# Fitting an antibody to a helix-turn-helix surface

How does a binder grip a patch where charged side chains, greasy leucines and exposed backbone lie side by side? Covering hydrocarbon is generally favorable, but a polar group taken out of water needs a new partner. This is the problem posed by our target, a helix-turn-helix transcriptional regulator from Burkholderiaceae.

Target sequence: MLLRKAFGLSVSSERKARNLTQAELAELANVHLSALSALERGLRPANMDTMETVSKALGVPLSILFRRAEDLLETNPSR

Starting antibody Fv: VH: DVQLKQSGSSLVQPSQSLSVTCTVSGFSLSSYYFHWVRQSPGKGLEWLGVILKSGFTRYNAAFISRLSITKDNSKSQVFFKMNSLQARDTAIYYCARDDRSSSNPLTMYYWGQGTSVTVSS VL: DIQVTQTPSSLSASLGGKVTITCKTSQDFYKMIAWYQHKPGKGPRLLIHYANTLQPGIPSRFSGSGSGRDYSFSISNLEPEDIATYYCLQYSVIKTFGGGTKLEIK

A model of the two together, with the target as the first chain:
């Protein structure tokens, strides 16, 4: 599993825990819905500014989102 | 000169509905989120819900079955409706603008003057 | 479910003194805590956001601190105008007020 996929899963998990749709989170983070969808699916690299705005919109520190992503990588390693 | 001016009623009979209009000026309604909050003698301040820029809404779970927040950007108005009022709903109802941005974790800063609502039997 | 516990529910203090109000949350909200002042006949006034960031025009005798699940709000050099009810607010998509603290000066 690539890190960007694990990060996208971490974001998706926190969004769902808050009962937010992707459209609602995209509005809160001031990003396009398609960009948030691609981020959550790990389809393209996100820049640090986008990761920060999504982190602040969720109310979850970026360090916590990355820690959860790293936990996912440990349980789902790529070769 | 950001202003939020509330209309509304002051007396409501039990089981009736409450409607409050928040009319804004000095800024574009479409650029901000709007909350409704009430203050009651028994519970102090309670958050009731929010309407986002796109019109998406979120409500306090305790009120979701009887609460509706809508808006009209062309009239610069946010509308609050709550059904089935009872004595415990006696409170002052406020609209508030959320100044949160993607880079600033601010919250409700500008408030309306309040609409006093009494539910009498 | 999000729970915000504010203590105490009331305070009595002397002019020139200092008071501290505590706000505890059921989980970590990463400093997304605000403090409001509410006086009869007026709308709530935002004093502090992001746990410790003072709003423009608010006197420096108001302060906030904390992290994790535990937050504090203090007023030093109490003045008669500080008679009010104070609230913490946990703010995310869902907003949750604490129960409030009524401050009296005796």
């Amino acid at each position: 599993m690539l890190l960007r996929k694990a990060f996208g899963l971490s974001v998706s998990s926190e969004r769902k825990a808050r009962n937010l749709t992707q459209a609602e989170l995209a509005e809160l983070a001031n990003v396009h819905l398609s960009a948030l969808s691609a981020l959550e699916r790990g389809l393209r690299p996100a820049n640090m500014d986008t990761m920060e705005t999504v982190s602040k919109a969720l109310g979850v520190p970026l360090s916590i989102l990355f820690r959860r992503a790293e936990d996912l990588l440990e349980t789902n390693p790529s070769r | 000169d950001v202003q939020l001016k509330q209309s509304g009623s002051s007396l409501v009979q039990p089981s009736q509905s409450l409607s409050v209009t928040c009319t804004v000026s000095g800024f574009s309604l479409s650029s901000y989120y709007f909350h409704w909050v009430r203050q009651s003698p028994g519970k102090g301040l309670e958050w009731l819900g929010v309407i986002l820029k796109s019109g998406f809404t979120r409500y306090n779970a305790a009120f979701i079955s009887r609460l509706s927040i809508t808006k009209d950007n062309s009239k610069s108005q946010v509308f609050f409706k709550m059904n089935s009022l009872q004595a415990r709903d006696t409170a002052i109802y406020y609209c508030a603008r959320d100044d949160r941005s993607s880079s600033n974790p601010l919250t409700m800063y500008y408030w309306g003057q309040g609409t006093s609502v009494t539910v009498s039997s | 479910d999000i729970q915000v516990t504010q203590t105490p529910s009331s305070l009595s203090a002397s002019l020139g003194g200092k008071v501290t109000i505590t706000c505890k949350t059921s989980q970590d909200f990463y400093k997304m805590i605000a403090w409001y002042q509410h006086k009869p006949g007026k709308g709530p006034r935002l004093l502090i956001h992001y746990a410790n960031t003072l709003q423009p025009g608010i006197p420096s005798r108001f302060s906030g601190s904390g992290s994790g699940r535990d937050y504090s709000f203090s007023i030093s050099n109490l003045e008669p105008e500080d008679i009010a009810t104070y609230y913490c607010l946990q703010y995310s998509v869902i907003k949750t007020f604490g129960g409030g603290t009524k401050l009296e000066i005796k």

Every structure and every effect on binding described here comes from calculation, not experiment. Numbering is sequential along each chain. Antibody residues are marked heavy or light, and unmarked residues belong to the target.

At the start, CDR-H1 and CDR-H2 meet the helix bearing E24, E27 and L28, while CDR-H3 reaches T53, K56 and A57. The light chain covers L20, L28, the loop from G59 to P61, and I64. Each round makes replacements in the parent, the best design so far.

## Heavy R58E and heavy S102Y

What happens when a charge is reversed in CDR-H2 and a ring enters CDR-H3? The variant is a far poorer predicted binder, with no reliable placement on the target. In the parent, heavy R58 forms a salt bridge with E24 and a hydrogen bond to the N19 backbone, while heavy S102 touches T53. Glutamate may repel E24, or tyrosine may crowd T53.

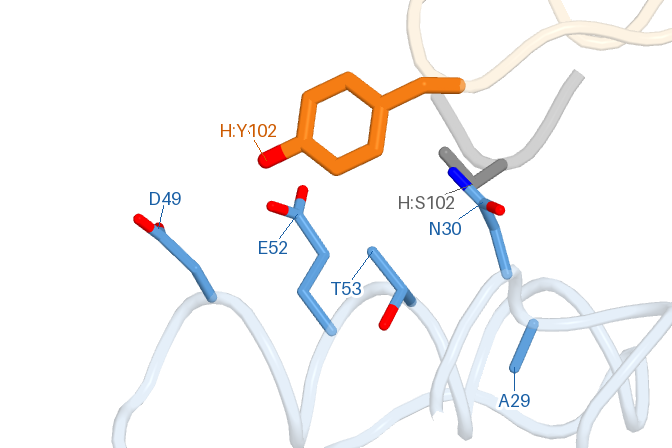
Heavy S102Y is overlaid on the parent's pose near A29 and T53, with the old side chain gray, the new orange and target residues blue. The close-ups each come from a single predicted structure, whose polar contacts are dashed; the description keeps to bonds found in a majority of the models.

## Heavy S54A and light S92Q

Suppose one serine shrinks in CDR-H2 while another grows in CDR-L3? This gives a better predicted binder, which becomes the parent. Heavy A54 loses the hydroxyl's hydrogen bond to E27 but keeps the backbone one. Light Q92 hydrogen-bonds to the G59 backbone, where serine has no lasting contact. That reach may explain the gain, though neither replacement is tested alone.

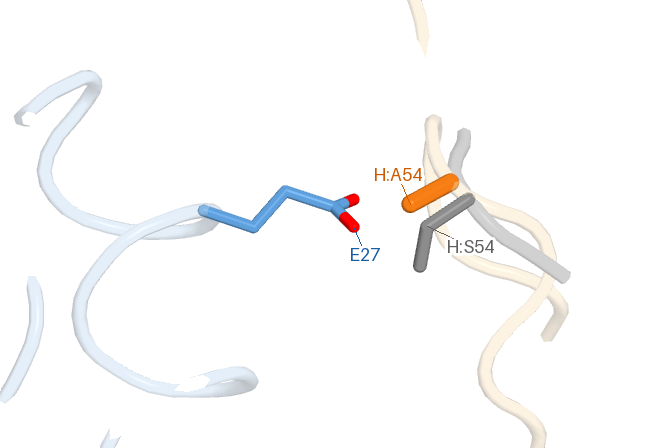
Heavy S54A is shown beside E27.

## Heavy F56R

How does arginine fare in place of a CDR-H2 ring? It makes a poorer predicted binder. Heavy F56 lies against A23 and E24, whereas arginine keeps only A23, and light Q92 loses its bond to G59. Despite the nearby acids, this position seems to suit a flat surface more than a positive charge.

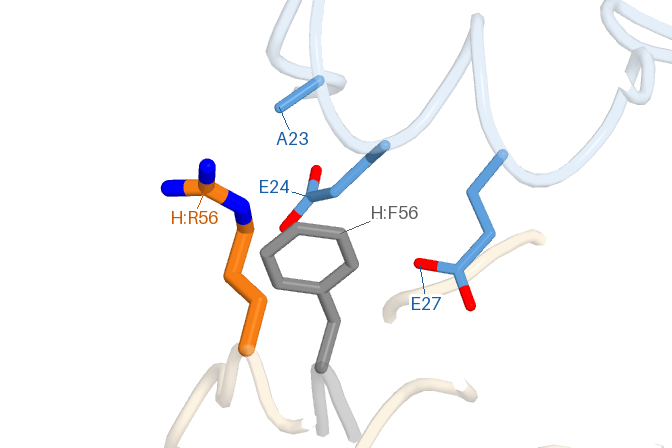
Heavy F56R appears with A23, E24 and E27.

## Heavy R58Q and light Q92Y

What about neutralizing a CDR-H2 arginine while adding a ring to CDR-L3? The pair yields a much poorer predicted binder whose position is uncertain. Glutamine cannot reproduce the salt bridge from heavy R58 to E24, and tyrosine removes the amide linking light Q92 to G59. Either loss could be responsible.

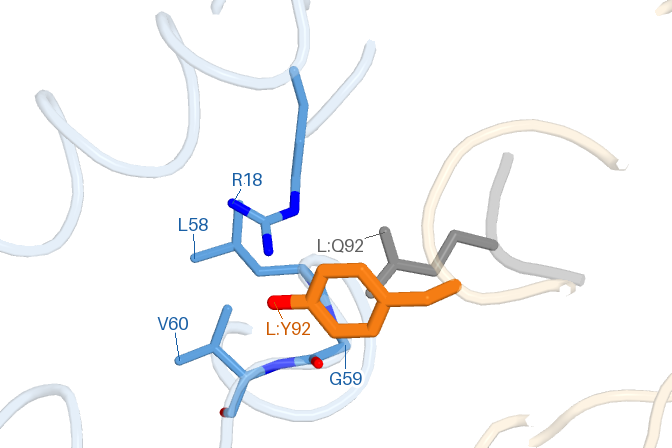
Light Q92Y is superimposed on the parent's pose near R18, L58 and G59.

## Heavy S102I and light Y30V

Do branched hydrocarbons suit CDR-H3 and CDR-L1? Together these make a far poorer predicted binder, without a dependable model of the complex. In the parent, light Y30 spans V60, P61 and I64, probably too broad a surface for valine. Isoleucine may also be too bulky where heavy S102 meets T53.

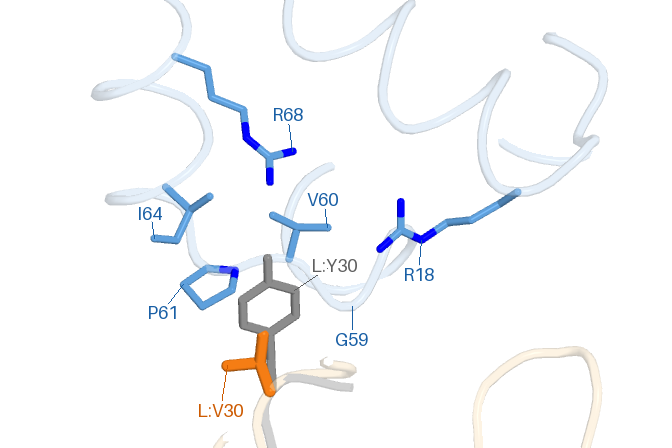
Light Y30V is overlaid on the parent's pose beside V60, P61 and I64.

## Heavy A54Q and light I94Y

What do larger, more polar side chains do in CDR-H2 and CDR-L3? The result is a better predicted binder, and both replacements carry forward. Heavy Q54 keeps the backbone bond to E27 and now also rests against it. Light Y94 reaches L20, where isoleucine has no consistent partner, and light Q92 settles against R18 and G59. The added coverage plausibly helps, but the credit cannot be divided.

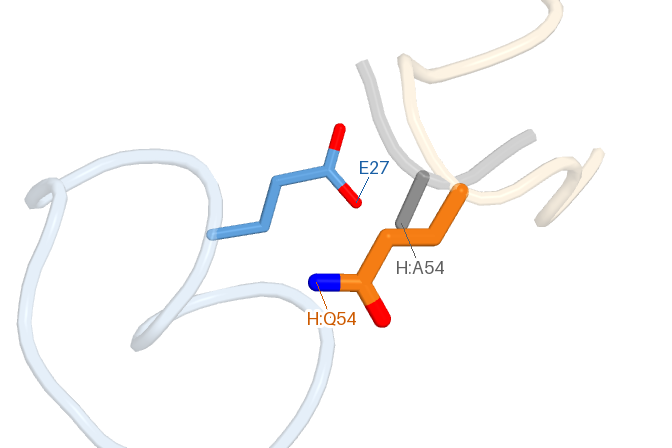
Heavy A54Q is drawn next to E27.

## Heavy R58K

Does it matter which positive residue occupies this CDR-H2 position? Lysine makes a better predicted binder and joins the parent. It preserves the E24 salt bridge and the hydrogen bond to the N19 backbone, and adds close contact with E24. Since the charge is unchanged, its slimmer tip may simply fit better.

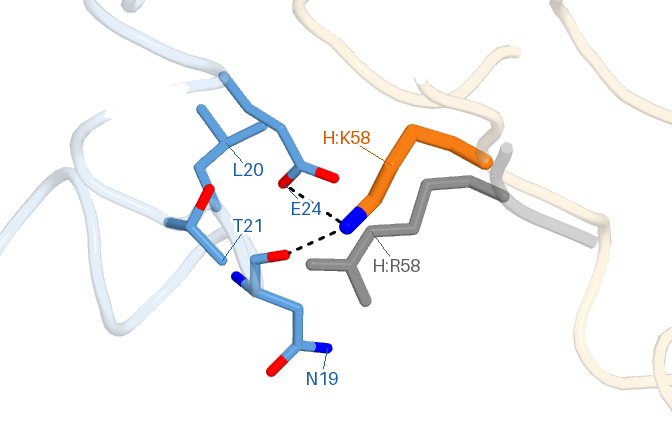
Heavy R58K is shown with N19, L20 and E24.

## Heavy Y33F

What is the hydroxyl on this CDR-H1 ring worth? Without it, the variant is about as good a predicted binder, and the parent stays. Phenylalanine retains tyrosine's contact with L28 and adds one with E27. In this setting the ring appears sufficient.

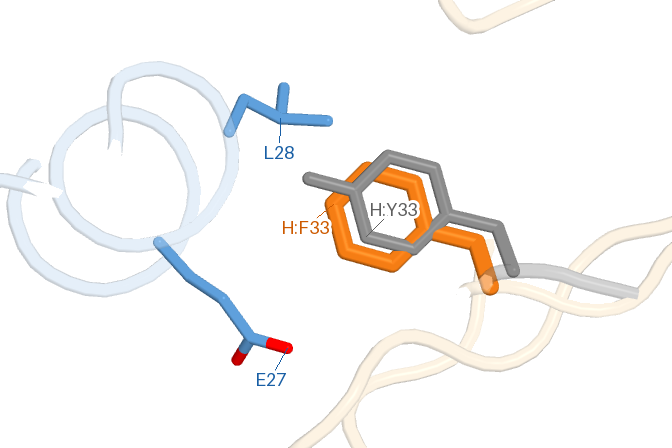
Heavy Y33F appears beside E27 and L28.

## Heavy L52R and heavy S102L

Can CDR-H2 take another charge while CDR-H3 takes a leucine? This variant is a much poorer predicted binder and cannot be placed with confidence. Heavy L52 lies against E27 and L28, where arginine might bury its charge. Heavy S102, beside T53, is again enlarged in a losing pair, which suggests crowding without proving it.

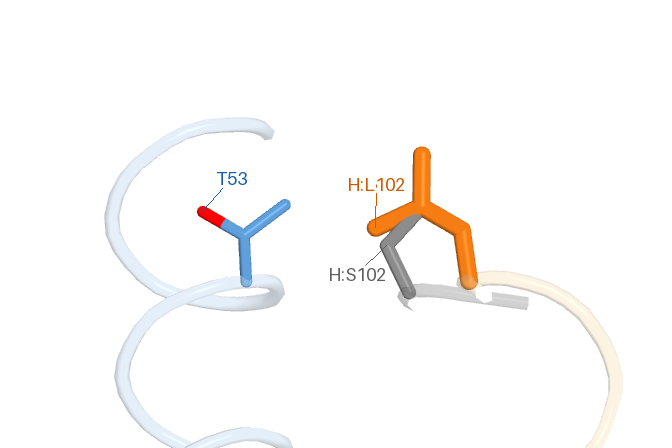
Heavy S102L is superimposed on the parent's pose next to T53.

## Heavy L52F

And if that CDR-H2 leucine becomes aromatic? We get a better predicted binder and a new parent. Phenylalanine keeps E27 and L28 and extends to E24, probably because a broad ring can cover the hydrocarbon stems of both glutamates. Elsewhere, heavy Y33 gains a hydrogen bond to E27, heavy R100 meets L28 and heavy S102 meets A29.

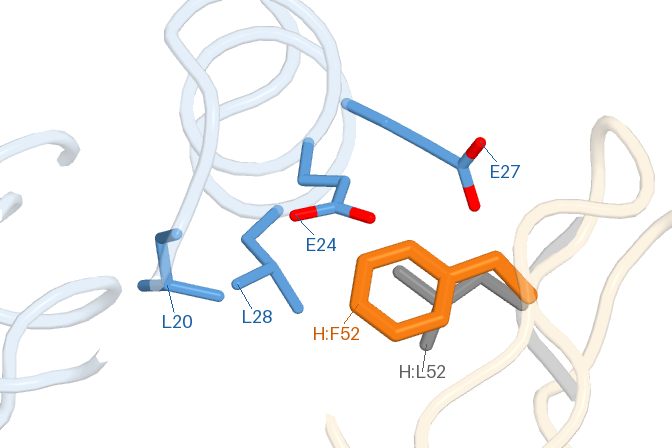
Heavy L52F is drawn among L20, E24, E27 and L28.

## Light Y94W

How does a larger ring fare in CDR-L3? Tryptophan gives a poorer predicted binder. It exchanges tyrosine's contact with N19 for one with L20 and a hydrogen bond to the R18 backbone. Light Q92 gains contacts too, but light V93 leaves L20 and L28, and light Y30 leaves I64. Those hydrophobic losses may outweigh the gains.

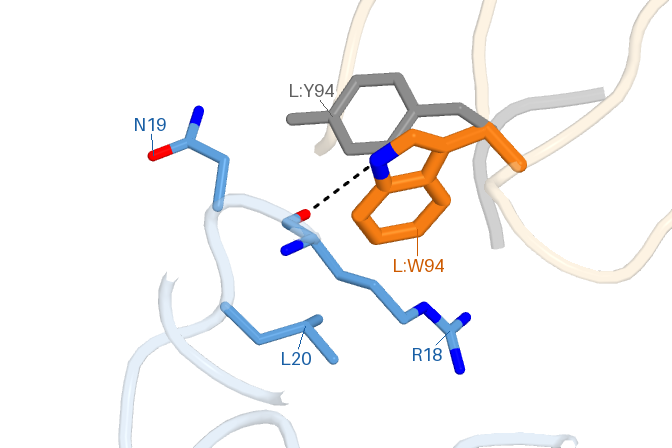
Light Y94W is shown with R18, N19 and L20.

## Heavy F52H and light Q92K

What follows from histidine in CDR-H2 and lysine in CDR-L3? A far poorer predicted binder results, with no trustworthy bound arrangement. Histidine offers a smaller, more polar ring to E24, E27 and L28. Light Q92 hydrogen-bonds to R18 in this parent, so lysine could bring like charges together. The two effects cannot be separated.

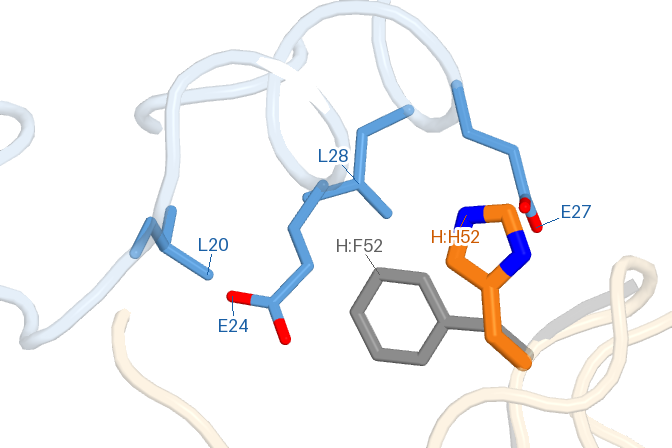
Heavy F52H is overlaid on the parent's pose near E24, E27 and L28.

## Heavy Y33A

What if the CDR-H1 tyrosine is cut back to a methyl group? The design becomes a poorer predicted binder. Alanine loses the hydrogen bond to E27 and the ring's contacts with E27 and L28, while CDR-H3 loses touch with L28, A29 and T53. Given the earlier tolerance of phenylalanine, the missing ring is the likelier cause.

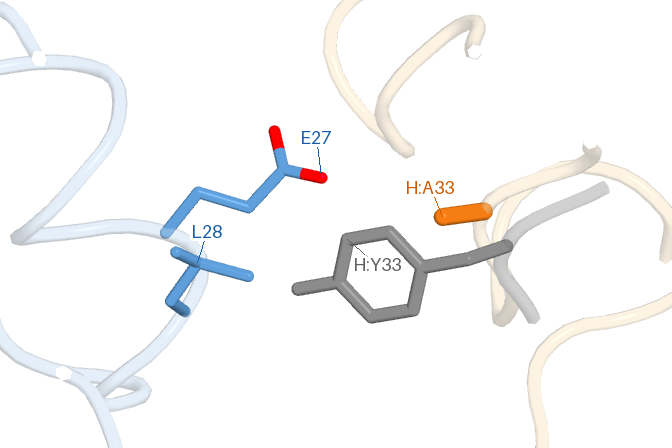
Heavy Y33A is drawn with E27 and L28.

## Light Y94Q

Can an amide stand in for this CDR-L3 ring? The variant is a comparable predicted binder, so the parent keeps tyrosine. Glutamine trades the N19 contact for a hydrogen bond to the R18 backbone, and light V93 loses L20. An aromatic side chain seems optional here.

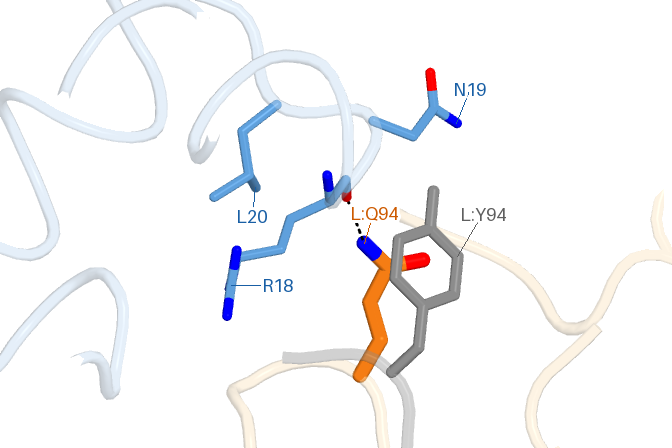
Light Y94Q appears alongside R18, N19 and L20.

## Light Y30L

Can leucine do the job of the CDR-L1 tyrosine? It produces a far poorer predicted binder. Leucine keeps P61 and picks up G59 but gives up V60 and I64, and CDR-H3 loses contacts with L28, A29 and T53. This single replacement suggests that the ring's reach helps seat the whole antibody.

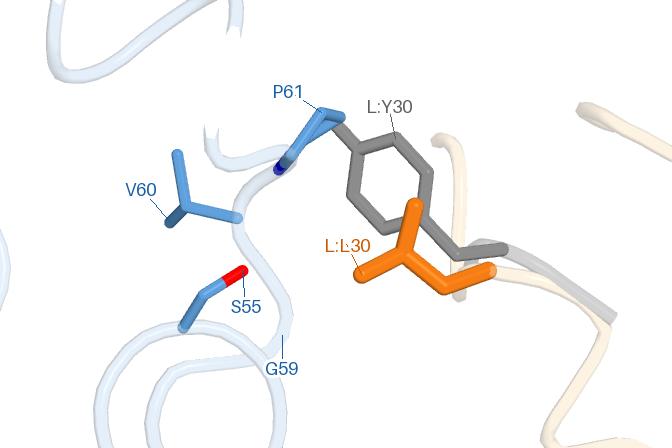
Light Y30L is shown near G59, V60 and P61, with the parent laid onto the variant's pose.

## Heavy K58E and heavy P105Y

What comes of reversing the CDR-H2 lysine's charge while replacing a CDR-H3 proline? The outcome is a much poorer predicted binder. Heavy E58 still touches E24, but like charges replace the salt bridge, and the N19 hydrogen bond disappears. Heavy Y105 contacts K56, as proline does. Repulsion is the likelier explanation, although losing proline could also loosen the loop.

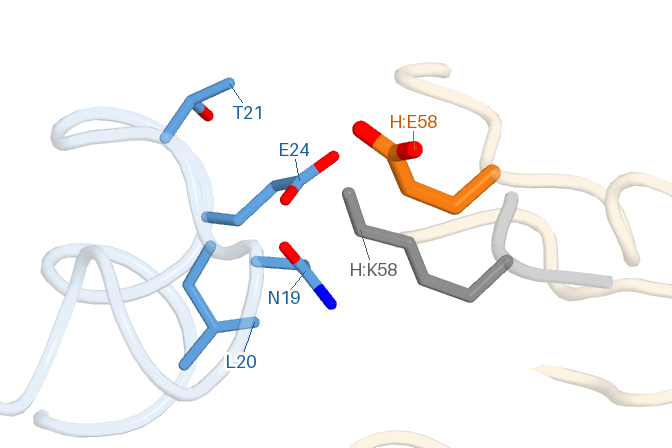
Heavy K58E is drawn with N19, L20 and E24.

## What this target wants

The best design comes from the heavy L52F round and is a far better predicted binder than the start. It carries heavy L52F, heavy S54Q, heavy R58K, light S92Q and light I94Y.

Final sequence: VH: DVQLKQSGSSLVQPSQSLSVTCTVSGFSLSSYYFHWVRQSPGKGLEWLGVIFKQGFTKYNAAFISRLSITKDNSKSQVFFKMNSLQARDTAIYYCARDDRSSSNPLTMYYWGQGTSVTVSS VL: DIQVTQTPSSLSASLGGKVTITCKTSQDFYKMIAWYQHKPGKGPRLLIHYANTLQPGIPSRFSGSGSGRDYSFSISNLEPEDIATYYCLQYQVYKTFGGGTKLEIK

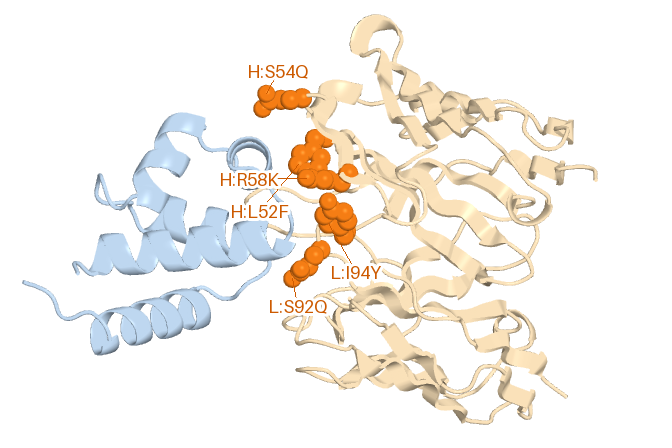
The final complex shows the target in pale blue and the binder in pale orange, with side chains changed from the start as orange spheres.

The predictions favor aromatic rings against the acidic helix: heavy F52 across E24, E27 and L28, heavy F56 on A23 and E24, and tyrosine or phenylalanine at heavy 33. They favor a positive charge at heavy 58, preferably lysine, paired with E24 and the N19 backbone. Across the site, they favor light Y30 spanning V60, P61 and I64.

Glutamines at heavy 54 and light 92 supply contacts with E27 and R18, though each arrives only as part of a pair. Light 94 accepts tyrosine or glutamine.

The predictions argue against trimming away the rings at heavy 33 and light 30, against arginine at heavy 56 and against tryptophan at light 94. Less certainly, because the evidence comes from paired replacements, they also disfavor removing the positive charge at heavy 58, making heavy 52 polar, putting tyrosine or lysine at light 92, and adding bulk at heavy 102.